# Mutating a nanobody against a TfoX N-terminal domain protein

Target, the TfoX N-terminal domain-containing protein from a Candidatus Rokubacteria bacterium: MPAGAGVKWPPAPAALVRRFALATGRLRGVEARKMFGYPAVFVNGNMIAGLVRDRMAIRLAAGDRERFLVLPGATPFIAMKGRVMKQWAVVPPAMLKSPAQLGRWLTRALAHGRSLAPKPVRRSRAK

Starting nanobody: QVQLVESGGGLVQPGRSLRLSCAASGYISDIGITAWYRQAPGKQRELVASIYDDGITGYADSVKGRFTISRDNGKNTVYLQMNSLKPEDTAVYYCNVWPEDYWGQGTQVTVSS

This is the structural model for those sequences.
Amino acid sequence: MPAGAGVKWPPAPAALVRRFALATGRLRGVEARKMFGYPAVFVNGNMIAGLVRDRMAIRLAAGDRERFLVLPGATPFIAMKGRVMKQWAVVPPAMLKSPAQLGRWLTRALAHGRSLAPKPVRRSRAK
Amino acid sequence: QVQLVESGGGLVQPGRSLRLSCAASGYISDIGITAWYRQAPGKQRELVASIYDDGITGYADSVKGRFTISRDNGKNTVYLQMNSLKPEDTAVYYCNVWPEDYWGQGTQVTVSS
Repeated sequence: MPAGAGVKWPPAPAALVRRFALATGRLRGVEARKMFGYPAVFVNGNMIAGLVRDRMAIRLAAGDRERFLVLPGATPFIAMKGRVMKQWAVVPPAMLKSPAQLGRWLTRALAHGRSLAPKPVRRSRAK
Repeated sequence: QVQLVESGGGLVQPGRSLRLSCAASGYISDIGITAWYRQAPGKQRELVASIYDDGITGYADSVKGRFTISRDNGKNTVYLQMNSLKPEDTAVYYCNVWPEDYWGQGTQVTVSS
């Protein structure tokens, strides 16, 4: 276990990882990667969903994001210093228990990801 | 388009200090997590330090107590303060940002007598 001045790199809860894998596993044409040790999925080099510690973040087109954020428990993804991350929202806990609802939003995230300019494929040996 | 620029590397003697900087040349307000990686010749890139969206930090065991990651309030620049440098810290250092999977050119750190 690492020990130091800051917080250790905590793994995401196992249940969250399992739910993420099941939901994103139904998507066609995505690439599973890890970012800083957390599961994430990409399309054409653009991340569309990923885990950060104990949260799931989803990337949506502006109109979809507006509708997503009115759902109970949905919140913007807040970067350091209180900055709202554009295109991103945090999946509410209740939706994590609703595979059908989560799946529908992930399908919208995939469509948005496919509309973005492709990025170069990242080559990584870290697993 | 976001490009990351690492700077502050150099050749130093063991026991000395360096401070690395990671700055974006484009729009940076969508960065949730910034991390420093390093890659020594012939080795895989390894995570060294991270600073999370809420300011919590993390470090690899090999650098704990010697390295400190921080962020400048006014400039959207992330720093890696590297103290008590050792020859095994010799590597190219890169910053990377969640959720954008961009890599800069890196900055060389060489620790040698």

The site combined an aromatic and methionine-rich patch (target W9, M35, F36, F77, M85, W88) with basic residues (target R33, R53, R55, K86, K119). Numbering is sequential along each chain, not an antibody scheme, and all mutations were in the binder. Every structure and binding effect here was computed, not measured.

## D to W at position 53, T to M at 57, Y to W at 102

In CDR2, D53 formed a salt bridge with target R55 and touched F77 and A79, while T57 had no steady partner. In CDR3, Y102 lay against target K119. The mutant was predicted to outperform the starting design and became the parent sequence.

W53 gave up the salt bridge but contacted target V52, R55, F77 and A79, so its broad ring probably suited this largely nonpolar patch. W102 kept the K119 contact, and M57 still had no steady partner.

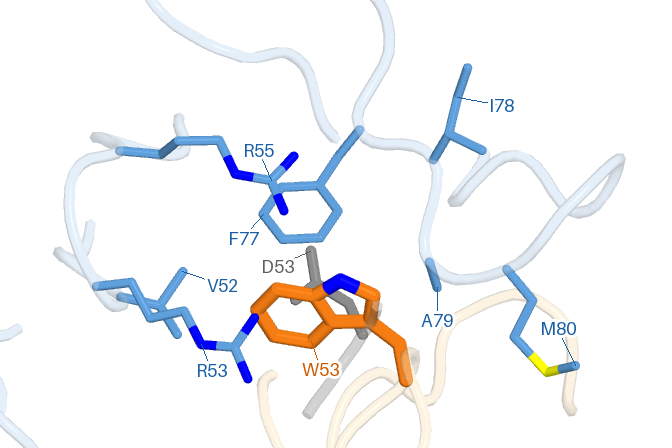
D to W at position 53 near target V52, R55, F77 and A79, with the old side chain gray, the new one orange and target residues blue. The close-ups each come from a single predicted structure, whose polar contacts are dashed; the description keeps to bonds found in a majority of the models.

## I to N at position 28, Y to K at 52, G to H at 58

The backbone of I28 hydrogen-bonded to target R83, Y52 rested on target W9, and G58 grazed target V7. With these mutations, the modelled binder fell far below the parent sequence.

No reliable pose emerged. Lysine at 52 may have been unwelcome near target R53.

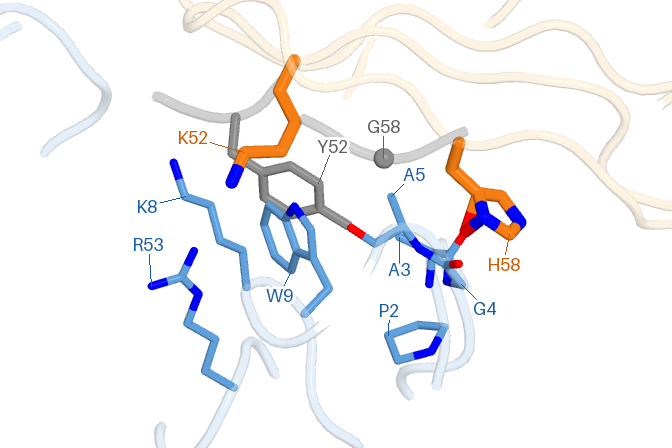
Y to K at position 52 and G to H at 58, with target K8, W9 and R53.

## S to D at position 29, A to V at 35, S to A at 50

S29 made a backbone hydrogen bond to target R83, A35 met target F36, and S50 brushed target V7 and W9. In predicted binding, this was a large step backward.

The mutant could not be placed confidently. Branched valine may have crowded target F36.

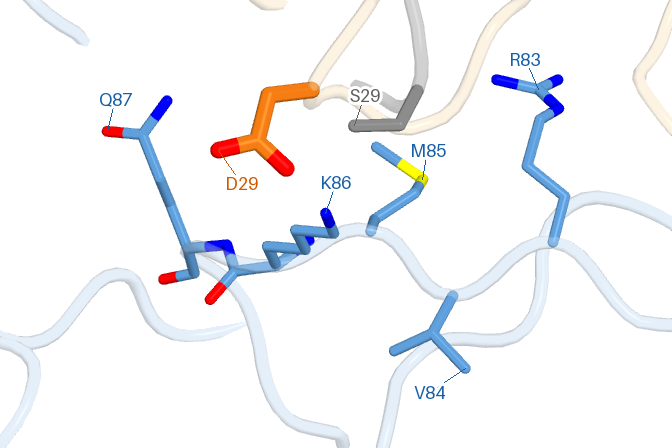
S to D at position 29, overlaid on the earlier pose, with target R83, K86 and Q87.

## G to L at position 32, Y to A at 59, W to P at 102

G32 skimmed target M85, Y59 skimmed target G6 and V7, and W102 leaned on target K119. The mutant's predicted affinity was lower than the parent sequence's.

L32 reached target F77, A79 and M85, but binder W98 lost F77 and P102 had no steady contact. A59 still grazed target V7. The new packing apparently did not repay the losses.

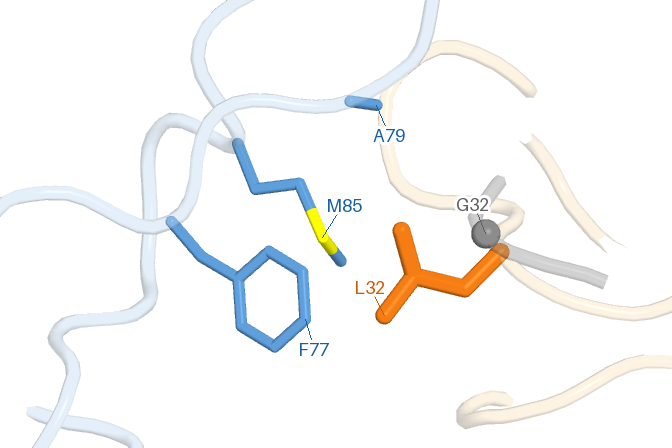
G to L at position 32, with target F77, A79 and M85.

## S to T at position 29, D to G at 30, D to E at 101

S29 bonded through its backbone to target R83, and D30 hydrogen-bonded to target Q87 and the K86 backbone. D101 paired with target R33 beside M35 and F42. These mutations left computed affinity far lower.

No pose was dependable. Glycine could not make the side-chain bonds of D30, and glutamate, though still acidic, may have been too long at 101.

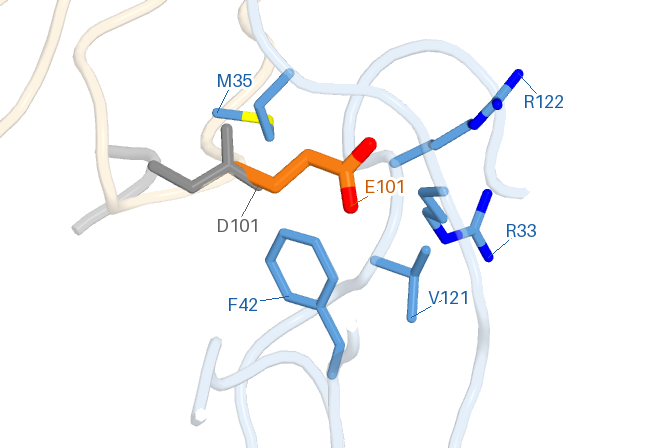
D to E at position 101, with target R33, M35 and F42.

## W to D at position 53, W to Y at 102

W53 covered target V52, R55, F77 and A79, and W102 touched target K119. The predicted consequence of reverting both was greatly weakened binding, with no trustworthy pose.

Only M57 now differed from the start, suggesting that one or both tryptophans had supplied the earlier gain.

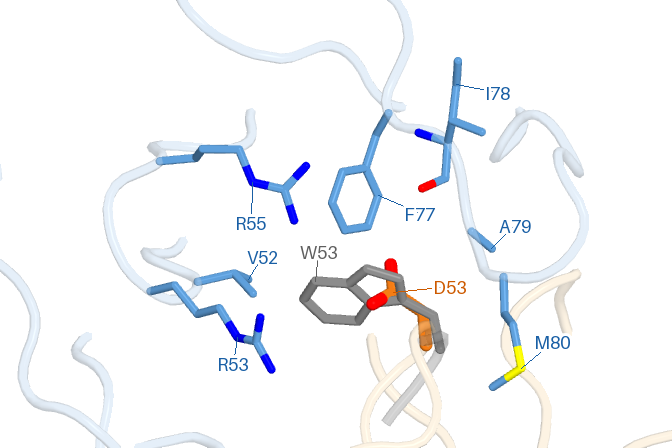
W to D at position 53, with target V52, R55, F77 and A79.

## Y to I at position 27, Y to M at 59, P to L at 99

Both tyrosines made glancing contacts, Y27 with target K86 and Y59 with target G6 and V7. P99 nestled against target M47, M85 and W88. This set was predicted to stand far below the parent sequence.

Its placement was uncertain. Leucine kept the nonpolar character but may have lost a loop shape set by proline.

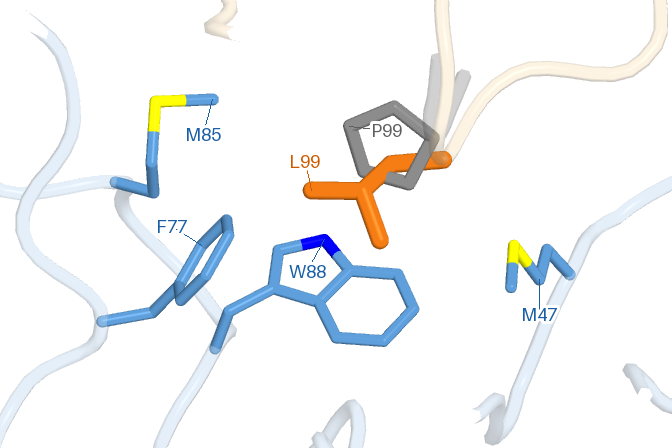
P to L at position 99, with target M47, M85 and W88.

## I to E at position 33, Y to F at 52, P to W at 99

I33 touched target F36, Y52 touched target W9, and P99 sat against target M47, M85 and W88. So mutated, the binder appeared in the model to underperform the parent sequence badly.

No convincing complex formed. A charge beside F36, or a bulky ring replacing proline, could have been responsible.

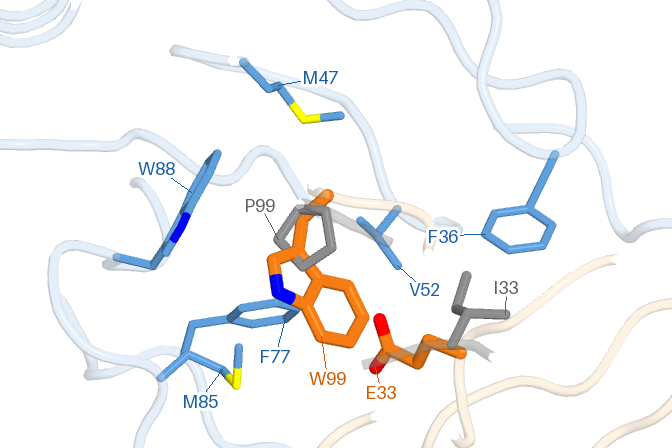
P to W at position 99 and I to E at 33, with target F36, M47, M85 and W88.

## S to G at position 50, Y to M at 52

S50 lightly touched target V7 and W9, and Y52 lay against W9. In predicted binding, the pair was an improvement, and this mutant became the parent sequence.

G50 only grazed target W9, whereas M52 contacted W9, Y38 and R53. Binder Y27 and D30 also gained packing against target Q87. Flexible methionine beside a minimal neighbour may have fitted better, though neither mutation was tested alone.

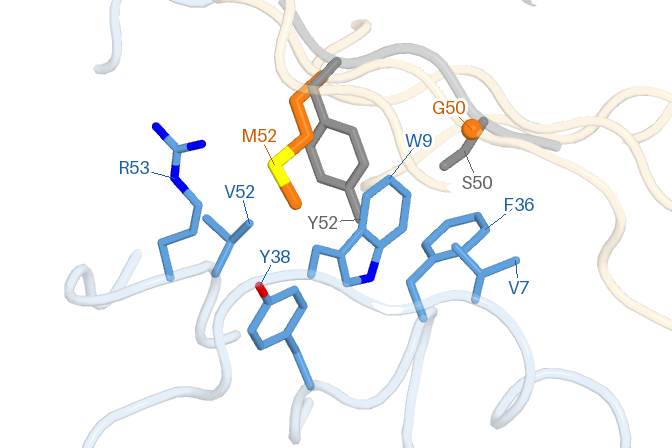
Y to M at position 52 and S to G at 50, with target W9, Y38 and R53.

## A to L at position 35, I to Y at 51, W to K at 98

A35 met target F36, I51 brushed target W9, and W98 contacted target M35, F36, V52 and F77. The mutant's expected affinity was far lower than the parent sequence's.

No pose was reliable. Lysine probably served poorly in this nonpolar pocket, and leucine, like valine earlier, may have been too large at 35.

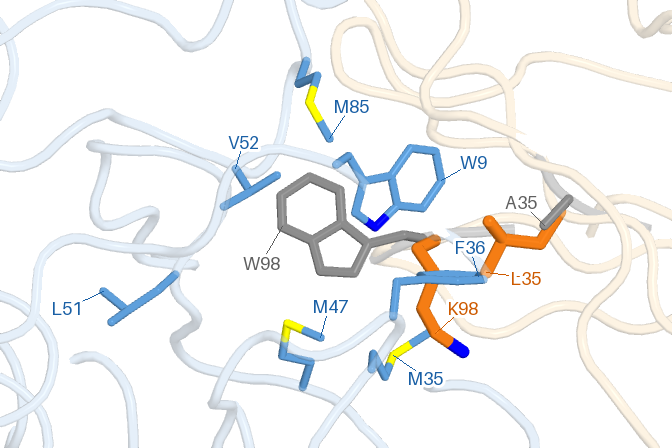
W to K at position 98 and A to L at 35, overlaid on the earlier pose, with target M35, F36 and V52.

## D to A at position 54, I to K at 56

D54 formed a salt bridge with target R53, and I56 grazed target W9 and R53. The changes left predicted affinity much lower.

The binding position was unresolved. Removing an acid and adding a base near that arginine plausibly turned attraction into repulsion.

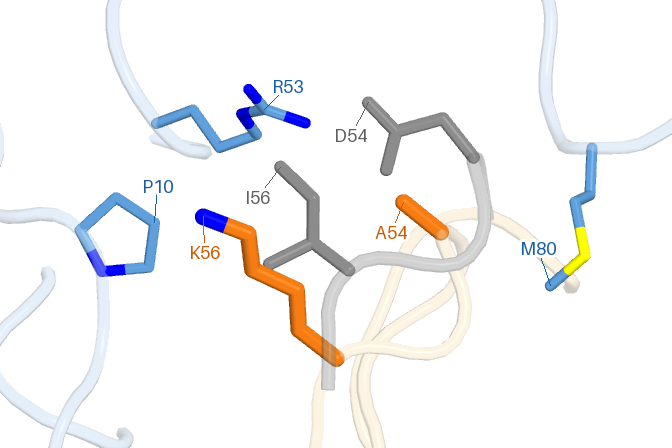
I to K at position 56 and D to A at 54, with target R53 and M80.

## Y to R at position 27, G to T at 50, Y to F at 59

Y27 lay along target K86 and Q87, G50 skimmed target W9, and Y59 skimmed target G6 through K8. The computed consequence was sharply weakened binding.

T50 pressed against target W9 and F59 remained peripheral, but R27 had no steady partner. Binder D30 gained a salt bridge with target R83 while losing Q87 and W88. Arginine may have been ill suited beside target K86.

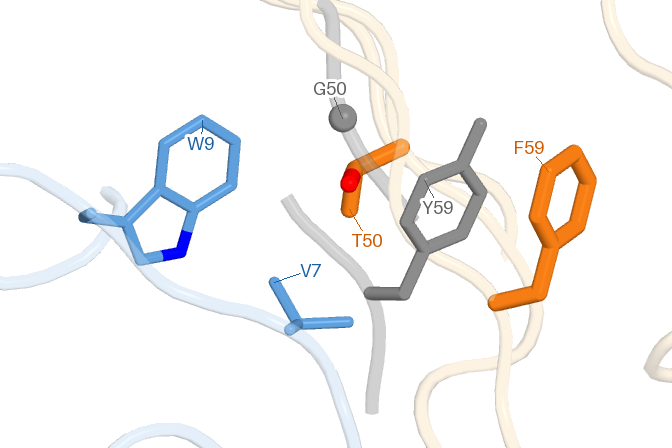
Y to F at position 59 and G to T at 50, with target V7 and W9.

## G to S at position 50, E to D at 100, W to Y at 102

G50 grazed target W9. E100 paired with target R59 and made a backbone hydrogen bond to target K119, which W102 also touched. The predicted standing of this set was far below the parent sequence.

S50 and Y102 kept similar contacts, while D100 paired with target K119 instead, perhaps being too short for R59. Binder Y27 and D30 lost target Q87.

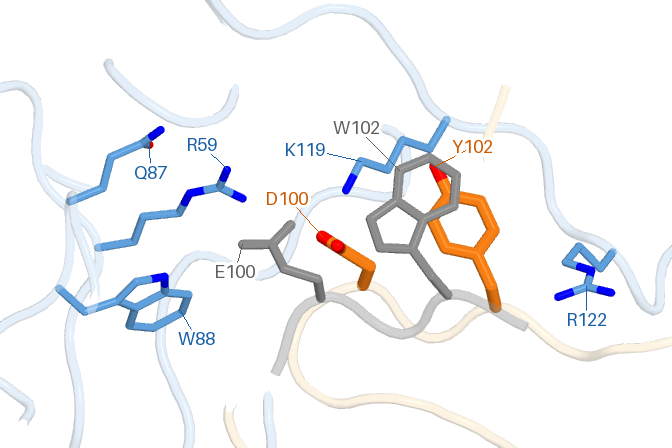
E to D at position 100 and W to Y at 102, with target R59 and K119.

## Y to E at position 59, D to S at 101

Y59 brushed target G6 through K8. D101 formed a salt bridge with target R33, touched M35 and F42, and bonded through its backbone to K119. With both mutations, the binder was modelled to underperform the parent sequence.

E59 stayed marginal. S101 kept target M35 and K119 but lost R33 and F42, a likely cost, and binder Y27 and D30 lost target Q87.

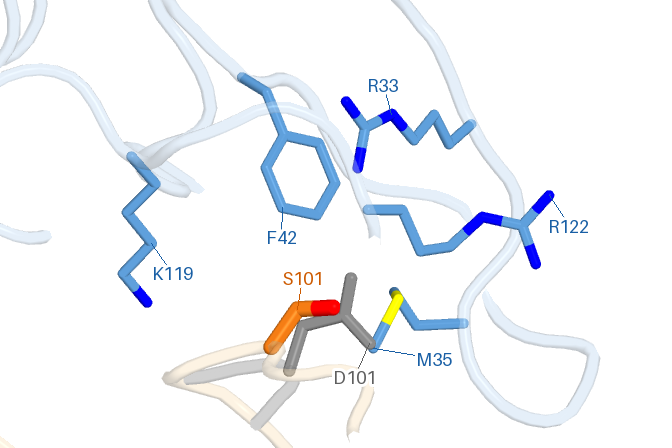
D to S at position 101, with target R33, M35, F42 and K119.

## D to V at position 54, E to W at 100, D to V at 101

These acids paired with target R53, R59 and R33, respectively. In predicted binding, replacing them was a major step backward.

No credible pose remained, probably because nonpolar side chains could not balance those arginines.

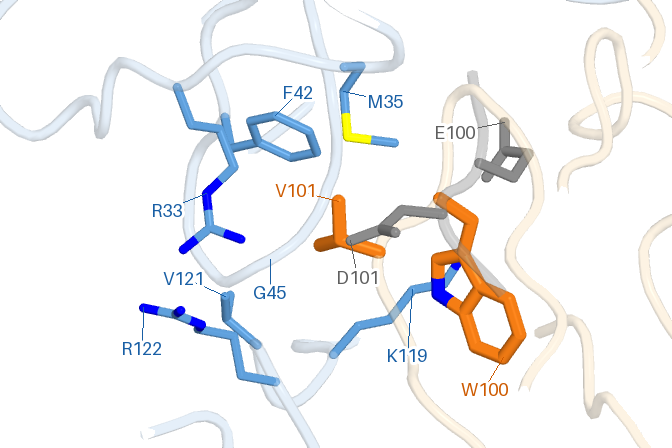
D to V at position 101 and E to W at 100, with target R33, F42 and K119.

## G to L at position 50, I to V at 51, D to L at 54

G50 and I51 grazed target W9, and D54 paired with target R53. The mutant's computed affinity was far lower than the parent sequence's.

The pose shifted. L50 reached target W9 and F36, V51 had no steady contact, and L54 merely brushed target M80. Added bulk and the lost salt bridge may both have displaced the binder.

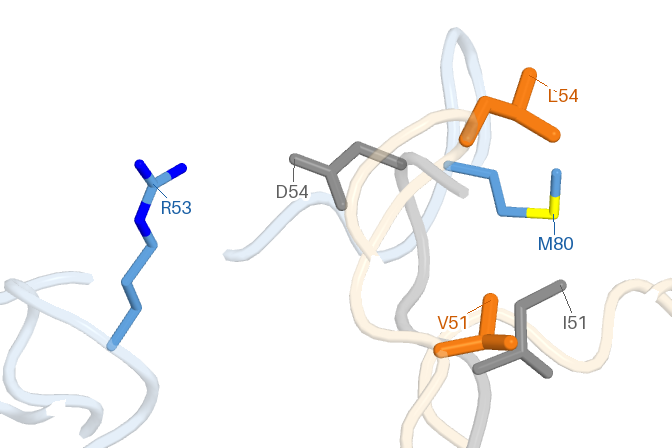
D to L at position 54 and I to V at 51, with target R53 and M80.

## What the predictions favored

The best design carried G50, M52, W53, M57 and W102. It was predicted to bind far better than the start, with a moderately confident interface.

Final sequence: QVQLVESGGGLVQPGRSLRLSCAASGYISDIGITAWYRQAPGKQRELVAGIMWDGIMGYADSVKGRFTISRDNGKNTVYLQMNSLKPEDTAVYYCNVWPEDWWGQGTQVTVSS

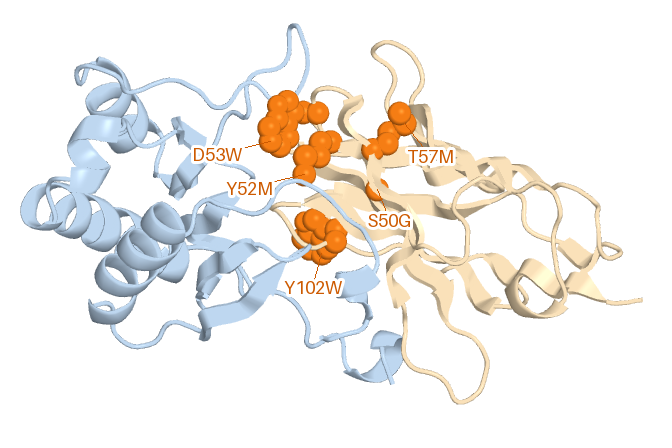
The final complex, with the target pale blue, the binder pale orange and side chains that differ from the start as orange spheres.

Because mutations came in groups, preferences at single positions remained inferences. The predictions favored a nonpolar core: binder W98 against target M35, F36, V52 and F77, P99 against target M47, M85 and W88, and a broad ring at 53 over target F77 and A79. They also favored flexible M52 near target W9, small residues at binder 35 and 50, and W102 against target K119.

Around that core, they favored acids, with binder D54, E100 and D101 facing target R53, R59 and R33, and D30 hydrogen-bonding to target K86 and Q87. The changes to avoid were removing or resizing those acids, adding positive charge near the target's basic residues, placing charge in the core, and enlarging positions 35, 50 or 99.